# An antibody Fv against a Yersinia tail fiber assembly protein

The target was a tail fiber assembly protein from Yersinia enterocolitica, possibly a single domain of it. Its site combined a helical face with an extended C-terminal tail.

Target sequence: PSPSQKAVFISQAKIDKSKLMSDASDKIETLKDRIEAGQDKTAELTLWKSYRIALDDVDVSAAPDIEWPVAPDAVSTEA

Starting Fv: VH: QVQLQQSAAELARPGASVKMSCKASGYFFPMYRIHWVKQRPGQGLEWIGYIMAVLDETEYNQNFKDKTTLTADKSSSTAYMQLNSLTSEDSAVYYCARFRKLVEDNYWGQGTLVTVSA VL: DIVLTQSPASLAVSLGQRATISCRASESLIDKGNNLLNWFQQTPGQPPKLLIYGASNLASGVPARFSGSGSGTDFSLNIHPMEEDDTAMYFCQQLRKHPLTFGGGTKLEIK

Co-folded model of the target and the binder:
Amino acid sequence: PSPSQKAVFISQAKIDKSKLMSDASDKIETLKDRIEAGQDKTAELTLWKSYRIALDDVDVSAAPDIEWPVAPDAVSTEA
Amino acid sequence: QVQLQQSAAELARPGASVKMSCKASGYFFPMYRIHWVKQRPGQGLEWIGYIMAVLDETEYNQNFKDKTTLTADKSSSTAYMQLNSLTSEDSAVYYCARFRKLVEDNYWGQGTLVTVSA
Amino acid sequence: DIVLTQSPASLAVSLGQRATISCRASESLIDKGNNLLNWFQQTPGQPPKLLIYGASNLASGVPARFSGSGSGTDFSLNIHPMEEDDTAMYFCQQLRKHPLTFGGGTKLEIK
Repeated sequence: PSPSQKAVFISQAKIDKSKLMSDASDKIETLKDRIEAGQDKTAELTLWKSYRIALDDVDVSAAPDIEWPVAPDAVSTEA
Repeated sequence: QVQLQQSAAELARPGASVKMSCKASGYFFPMYRIHWVKQRPGQGLEWIGYIMAVLDETEYNQNFKDKTTLTADKSSSTAYMQLNSLTSEDSAVYYCARFRKLVEDNYWGQGTLVTVSA
Repeated sequence: DIVLTQSPASLAVSLGQRATISCRASESLIDKGNNLLNWFQQTPGQPPKLLIYGASNLASGVPARFSGSGSGTDFSLNIHPMEEDDTAMYFCQQLRKHPLTFGGGTKLEIK
């Protein structure tokens, strides 16, 4: 892509990453609360923390060729 | 670019063990199941099992649970499969793969040939 | 275990014609309304290549001449028109339950 097109892709990727990070953080905090309330959520929390690490590692300057990590919500597609 | 790079072919004697590797790159290795599949020459594909490193979770096809050991090293993004007590029936190509259901997420290593010969 | 039976075991098709490969499952492959069946192409010395997922969805980069159909226990892979590059082994795979299983394969070649 042109330098102008590249800048647009990078800007959108920054927005996408920020949103996904925020959603992951919210989910992690809710899971911590559920564990404190006695629910069995330890495996799910581990997955969400790992997902947030993977998101943090995303290099937005590689847009549009980014391999976005798959959110743990997509666990129903696990084979 | 998601890639799974498998270790070189193995030539082994009956009764020995071999350990092969599957090095992942281009994605966050620990969060995905790595599946292992056996293919004997001119025959179909058999699912061996999977490992998911982040949860230290394994599952084995019952036919392989006494034959195989699946391990992973998160720091090197590498999954391993060890085959024990080799017989001629273990001569095959062994694939590692990352695949999911209902989506096109589907990546295979190039295969590791194991030849068991007296 | 879910057994997948492919037919025919071998098939020769003239260039430009239709090839149809069948996969029959010993149990329904439907889970939450979705058919958990994939189709793969494999050429000698290469790993399997995904063609169709979810019984009927064409994978990215796969020519539109490949299509999948069927539901429940009976599935088909269609290739039309047949081209030289389509000479290969074809396998179905079920992902409804463990152990994951594959069909026995169909060898497809140009007549």

All structures and effects on binding described here came from computational prediction, and none was measured at the bench. Antibody residues carry H: for the heavy chain or L: for the light chain and are numbered sequentially along each, while target residues have no prefix. Each trial was made on, and compared with, the best design so far, called the template.

In the starting model, CDR-H1 and CDR-H2 lay against the helix from Ala43 to Asp57. CDR-H3 and part of CDR-H1 met the tail, which ran from Glu67 to Ala79.

## The helical face and its borders

Trial 1 combined H:Met52 to Phe with H:Asp105 to Asn, and predicted binding was improved. The methionine had only grazed Leu47 and Glu78, whereas the phenylalanine ring packed against Leu47. H:Asp105 had placed a negative charge near Glu67; the neutral asparagine rested against that glutamate, which also gained a salt bridge from H:Arg100. Better hydrophobic contact and relief of repulsion were both plausible causes, and the trial could not separate them. This design became the template.

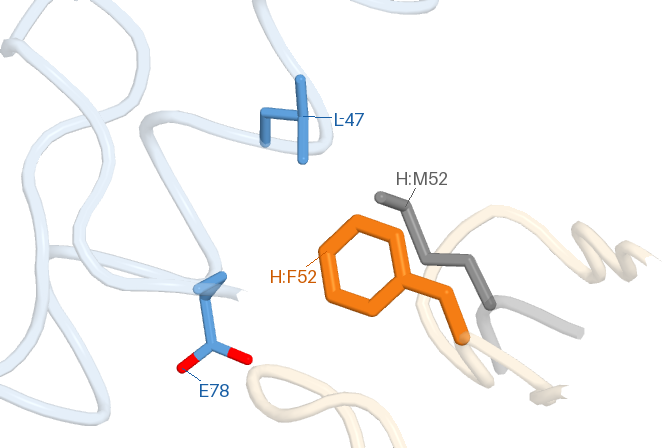
H:Met52 to Phe beside Leu47 and Glu78, with the old side chain in gray, the new one in orange and target residues in blue. Throughout, dashed lines are the polar contacts of just the one model drawn; the description keeps to bonds found in a majority of the models.

Trial 2 changed H:Glu57 to Asp, and predicted binding was essentially unchanged. Neither acid made a lasting contact with the target, so shortening this CDR-H2 side chain probably had little to disturb. The template stayed as it was.

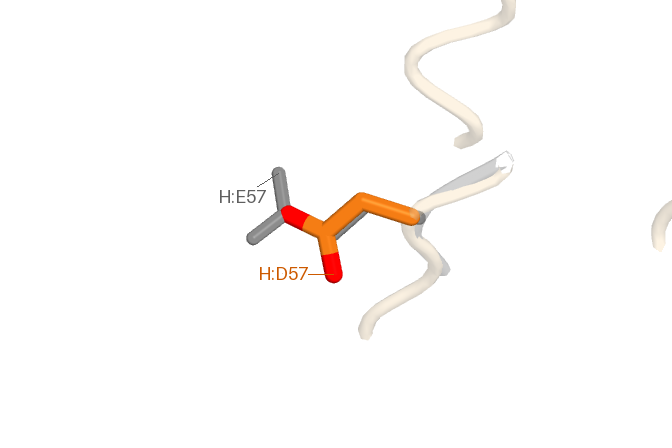
H:Glu57 to Asp, with no target residue near enough to be drawn.

Trial 3 paired H:Phe28 to Tyr with H:Arg33 to Ile and was predicted to bind far worse. In the template, H:Phe28 lay on Ser50, Ile53 and Ala54, while H:Arg33 touched Ala79 and hydrogen-bonded to its backbone. Isoleucine has no side-chain donor to replace that bond, and tyrosine added a hydroxyl at a largely nonpolar patch. The variant could not be placed reliably on the target, so these remained possibilities.

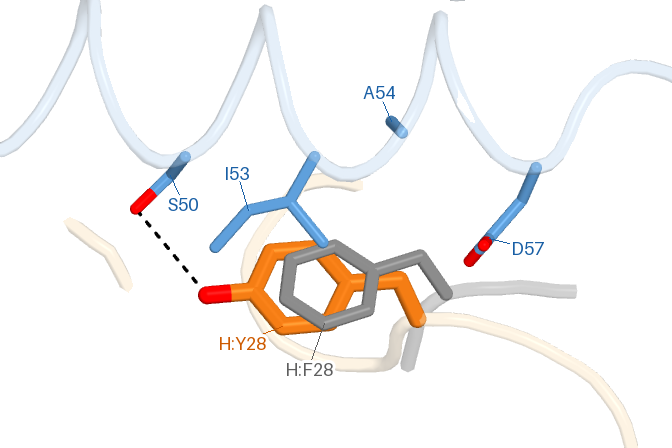
H:Phe28 to Tyr near Ser50, Ile53, Ala54 and Asp57.

Trial 4, H:Met31 to Phe, gave a large predicted gain. The methionine had contacted Ser50, Tyr51 and Ala54. Phenylalanine kept those partners and also reached Pro69, suggesting that a broad, rigid ring filled the space between helix and tail better than a flexible chain. Nearby, H:Arg33 formed a salt bridge with Glu78, while H:Arg100 lost its bridge to Glu67 and H:Tyr32 eased off Pro69. The mutation was carried forward in the new template.

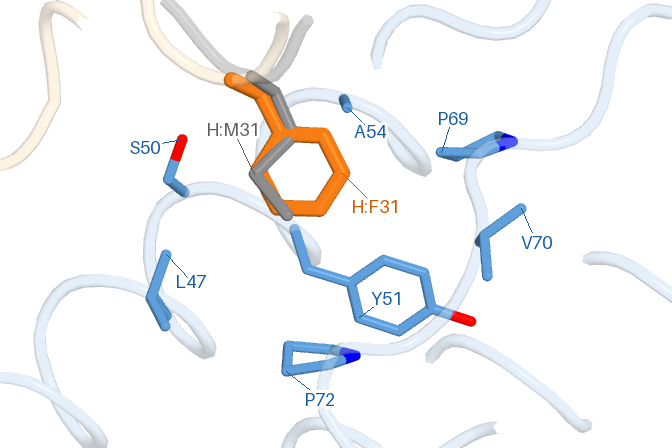
H:Met31 to Phe among Leu47, Ser50, Tyr51, Ala54 and Pro69.

## The C-terminal tail

Trial 5 made H:Tyr32 to Ile and H:Phe99 to Met, with a large predicted loss. The tyrosine had only brushed Glu67 and Pro69, and the phenylalanine had packed against Ala79. No dependable pose emerged. With such modest direct contacts, one or both rings may have helped shape the antibody's own loops.

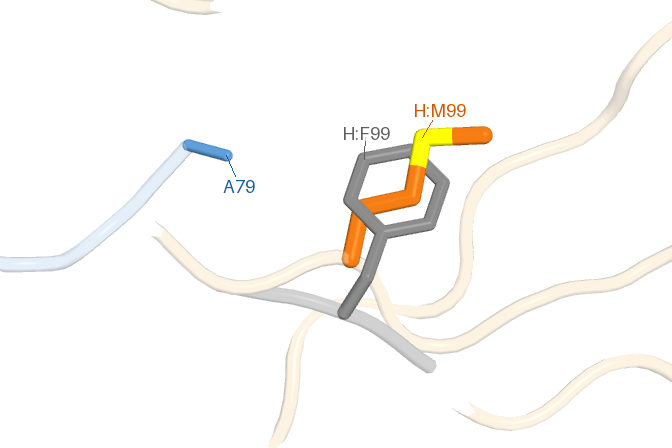
H:Phe99 to Met near Ala79, with the variant laid onto the template's pose.

Trial 6, H:Arg100 to Asn, was computed to be strongly unfavorable. The arginine had run along Val70, Thr77 and Glu78, with a hydrogen bond to Thr77 and a salt bridge to Glu78. The variant's placement was uncertain, but a short, neutral amide would be expected to supply neither the charge nor the long packing surface.

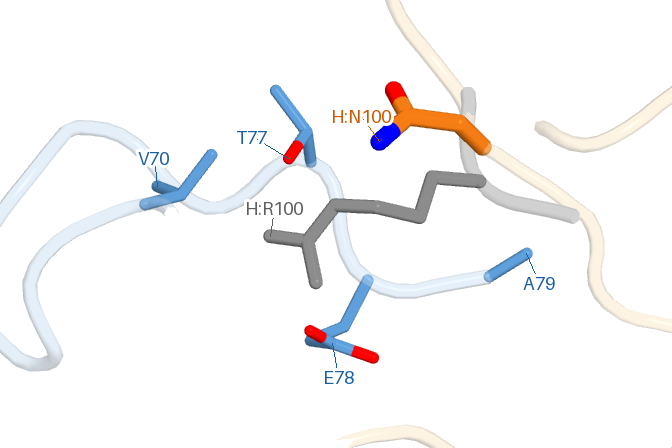
H:Arg100 to Asn near Val70, Thr77, Glu78 and Ala79, overlaid on the template's pose.

Trial 7 introduced H:Phe99 to Leu and H:Arg100 to Leu, and predicted binding was reduced. H:Leu99 made only glancing contact with Thr77 and Ala79. H:Leu100 still packed on Thr77 and Glu78, but lacked arginine's polar bonds and its reach to Val70. New contacts elsewhere, including a hydrogen bond from H:Tyr107 to Glu67, did not make up the difference. The loss was milder than with asparagine, which hinted that nonpolar bulk did part of arginine's job.

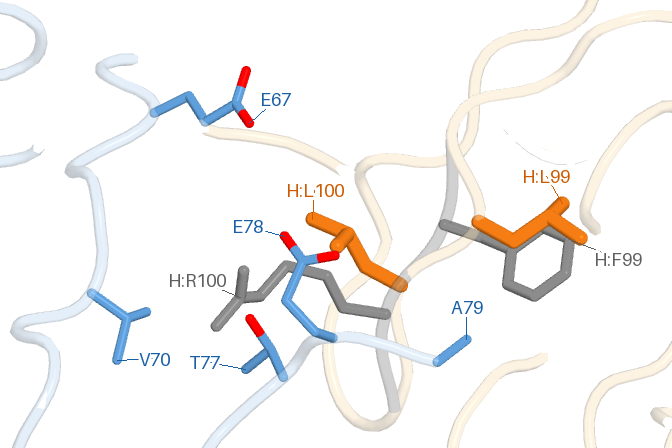
H:Arg100 to Leu and H:Phe99 to Leu with Glu67, Val70, Thr77, Glu78 and Ala79.

## CDR-H2 and CDR-H1 along the helix

Trial 8 changed H:Leu55 to Pro and was predicted to bind much more weakly. Leucine had covered Ala43, Thr46 and Leu47 at one end of the helical site. Proline offers less reach and restricts the backbone, so it may have both removed that packing and bent CDR-H2. The model gave no trustworthy complex in which to check.

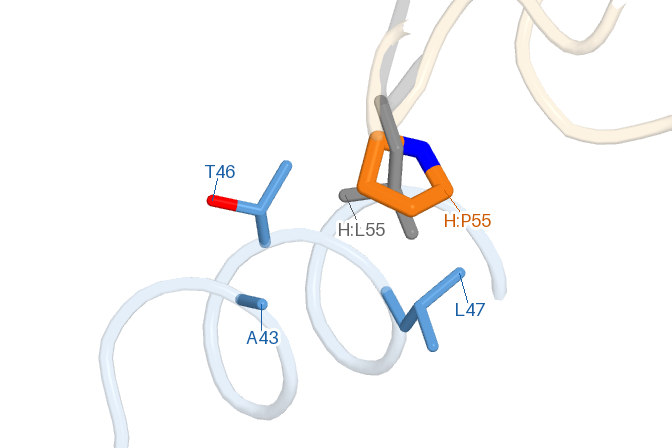
H:Leu55 to Pro near Ala43, Thr46 and Leu47, with the variant set onto the template's pose.

Trial 9 joined H:Pro30 to Ile with H:Arg33 to Lys, and predicted binding was sharply reduced. Isoleucine, like proline, scarcely met Ser50. Lysine kept the hydrogen bond to the Ala79 backbone and the packing on Glu78, but a backbone hydrogen bond replaced the salt bridge. The interface also shifted: H:Phe28 left Ser50 and Ile53 for Trp68 and Pro69, and H:Phe52 came off Leu47. Either mutation might have altered how CDR-H1 sat on the helix.

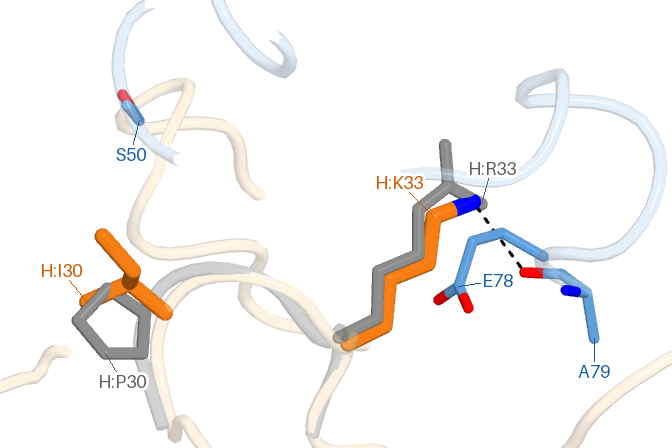
H:Arg33 to Lys and H:Pro30 to Ile near Ser50, Glu78 and Ala79, with the old binder laid onto the new pose.

Trial 10, H:Phe28 to His, produced a large predicted loss. Histidine kept Ala54 and made a hydrogen bond to Asp57, but gave up Ser50 and Ile53. Farther away, the salt bridge from H:Arg33 to Glu78 and the packing of H:Phe99 on Ala79 disappeared. This single mutation suggested that covering the patch around Ile53 was worth more than a polar bond at its edge.

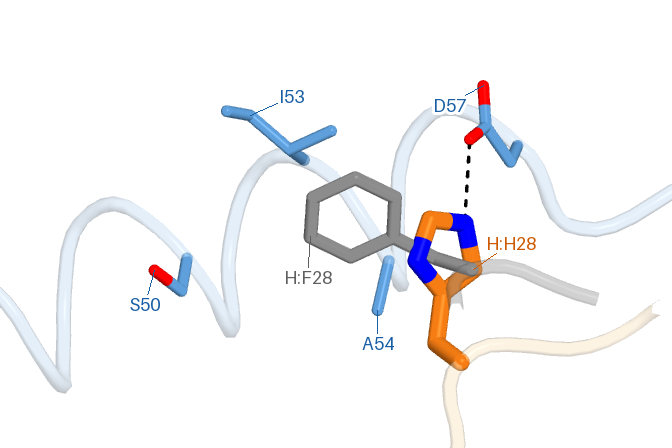
H:Phe28 to His beside Ser50, Ile53, Ala54 and Asp57.

In trial 11, H:Phe31 to Val with H:Phe99 to Glu was predicted to bind far worse, and no convincing pose was found. Valine was probably too short to span Tyr51 and Pro69 as the ring had. Glutamate replaced the nonpolar contact on Ala79 with a negative charge near the acidic end of the tail. Either change could have been responsible.

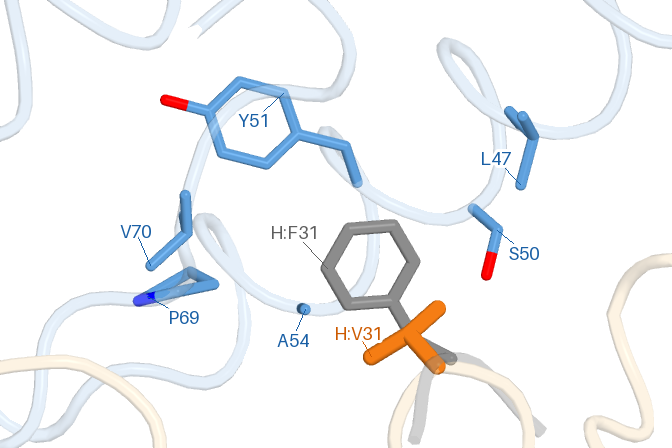
H:Phe31 to Val near Ser50, Tyr51, Ala54 and Pro69, superimposed on the template's pose.

Trial 12 combined H:Phe28 to His with H:Pro30 to Gln and was computed to be highly unfavorable. The binding geometry was left unresolved. Histidine alone had already caused a large predicted loss, and glutamine, at a position that had barely reached Ser50, did not rescue it. The trial therefore said little about H:Pro30 itself.

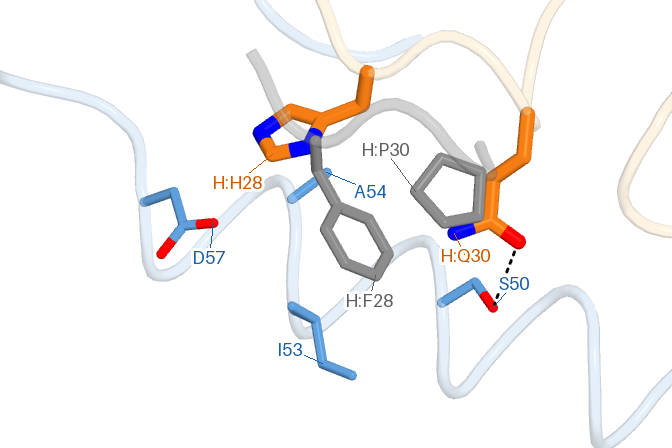
H:Phe28 to His and H:Pro30 to Gln with Ser50, Ile53, Ala54 and Asp57.

## Around Leu47, Glu67 and the last residues

Trial 13 made H:Phe52 to Trp and H:Val103 to Asp, and the design was predicted to bind more tightly. The larger indole kept Leu47 and extended to Glu78, linking helix and tail. Neither residue at H:103 held a steady target contact, so tryptophan was the likelier cause, though it was not tested alone. H:Val54 gained Thr46, H:Lys101 gained Ala79, and H:Tyr107 hydrogen-bonded to Glu67. H:Arg33 lost its salt bridge to Glu78, which was apparently dispensable here. Both mutations entered the template.

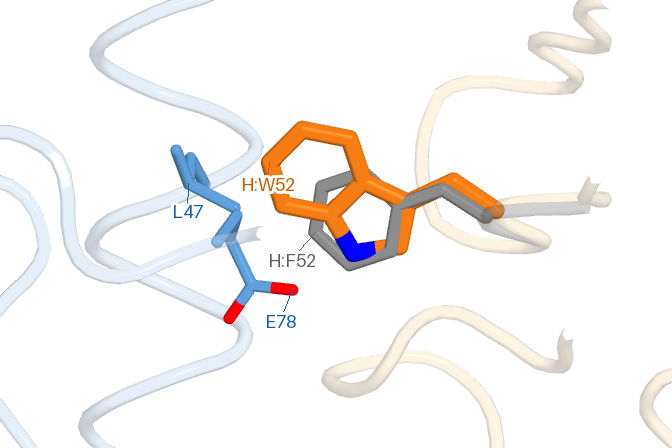
H:Phe52 to Trp beside Leu47 and Glu78.

Trial 14 paired H:Phe31 to Met with H:Trp52 to Asp, and predicted binding was greatly reduced. Methionine touched Tyr51, Pro69 and Val70 but let go of Leu47, Ser50 and Ala54. Aspartate, short and charged, was a poor match for Leu47 and Glu78 and kept neither. H:Val54 also lifted off Thr46 and Ser50. Much of the helix packing was gone, consistent with the earlier predicted gains when these positions received larger rings.

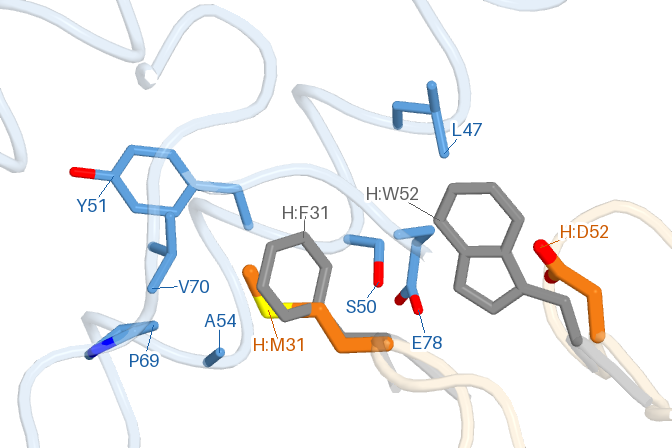
H:Phe31 to Met and H:Trp52 to Asp near Leu47, Ser50, Tyr51, Ala54, Pro69 and Glu78.

Trial 15, H:Arg98 to Lys, was predicted to bind much worse. Both side chains formed a salt bridge with Glu67, so the contacts did not explain the result. Arginine's flat guanidinium group may have offered better geometry or supported the base of CDR-H3.

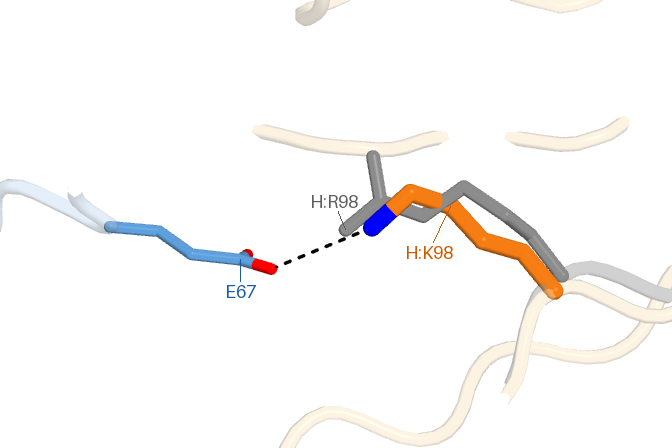
H:Arg98 to Lys next to Glu67.

Trial 16 introduced H:Phe28 to Tyr and H:Arg33 to His, giving a predicted loss. Tyrosine preserved the packing on Ser50, Ile53 and Ala54. Histidine stayed against Glu78 but lacked arginine's hydrogen bond to the Ala79 backbone. H:His35 lost its own bond to Ala79, H:Trp52 left Glu78, and H:Asp103 came near the like-charged Glu67. The changes pointed mainly to a looser hold on the tail, although tyrosine's contribution was not isolated.

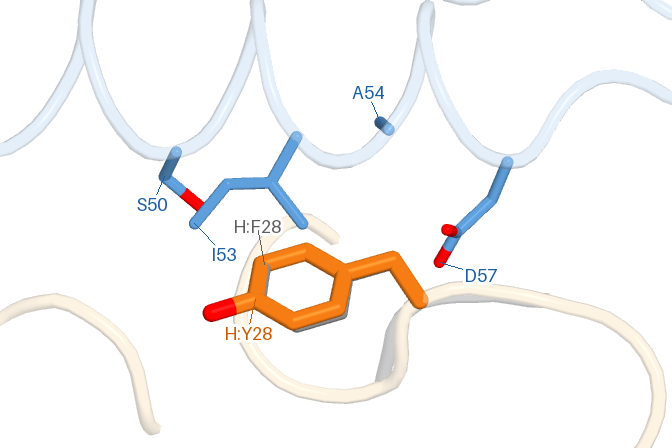
H:Phe28 to Tyr against Ser50, Ile53, Ala54 and Asp57.

Trial 17 combined H:Phe99 to Ile with L:Leu95 to Val and was predicted to bind far more weakly. H:Phe99 had packed on Ala79, and L:Leu95 had just skimmed it. The variant did not settle into a credible pose. Smaller, beta-branched side chains may have poorly enclosed the terminal alanine or disturbed the packing between the antibody chains.

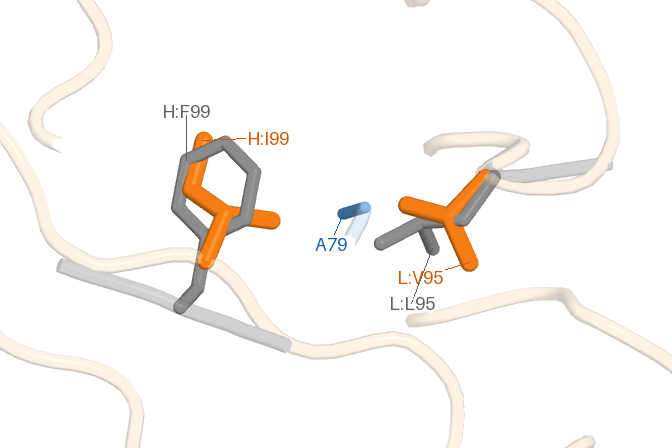
H:Phe99 to Ile and L:Leu95 to Val near Ala79, laid onto the template's pose.

## The overall interface

The best design came from trial 13. It differed from the start by H:Met31 to Phe, H:Met52 to Trp, H:Val103 to Asp and H:Asp105 to Asn, and was predicted to bind far better, with a well-defined modelled interface. The heavy chain supplied nearly all of that interface, with L:Lys32 adding contact at Val75.

Final Fv: VH: QVQLQQSAAELARPGASVKMSCKASGYFFPFYRIHWVKQRPGQGLEWIGYIWAVLDETEYNQNFKDKTTLTADKSSSTAYMQLNSLTSEDSAVYYCARFRKLDENNYWGQGTLVTVSA VL: DIVLTQSPASLAVSLGQRATISCRASESLIDKGNNLLNWFQQTPGQPPKLLIYGASNLASGVPARFSGSGSGTDFSLNIHPMEEDDTAMYFCQQLRKHPLTFGGGTKLEIK

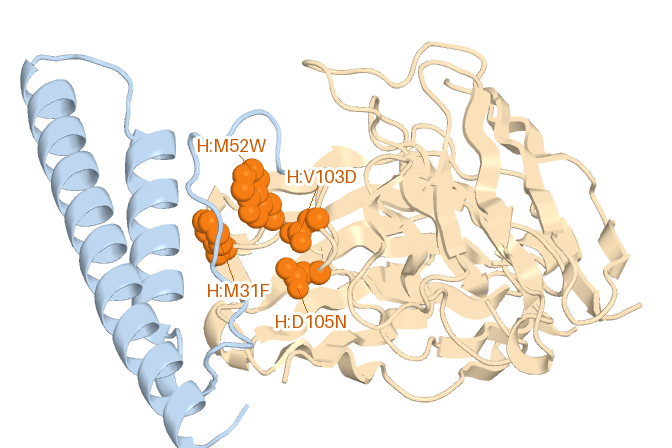
The final complex, with the target in pale blue, the binder in pale orange and side chains that differ from the start as orange spheres.

Along the helix, the predictions favored large hydrophobic side chains: phenylalanine at H:28 over Ile53 and Ala54, phenylalanine at H:31 between Tyr51 and Pro69, tryptophan at H:52 between Leu47 and Glu78, and leucine at H:55 on Ala43 and Thr46. The predicted gain at H:31 was the clearest, because that mutation was tested alone.

Along the tail, they favored arginine at H:98 for Glu67 and at H:100 for Thr77 and Glu78, with a neutral residue at H:105. The modelled hold on Ala79 used hydrogen bonds from H:Arg33 and H:His35 and packing from H:Phe99. Every replacement of H:Arg33 or H:Phe99 came with a predicted loss, though always alongside another mutation.

The predictions argued against small or polar substitutes for the rings on the helix, proline at H:55, and an acid directly facing Glu67 or Glu78. They also cautioned against treating lysine as equivalent to arginine, even where the salt bridge survived.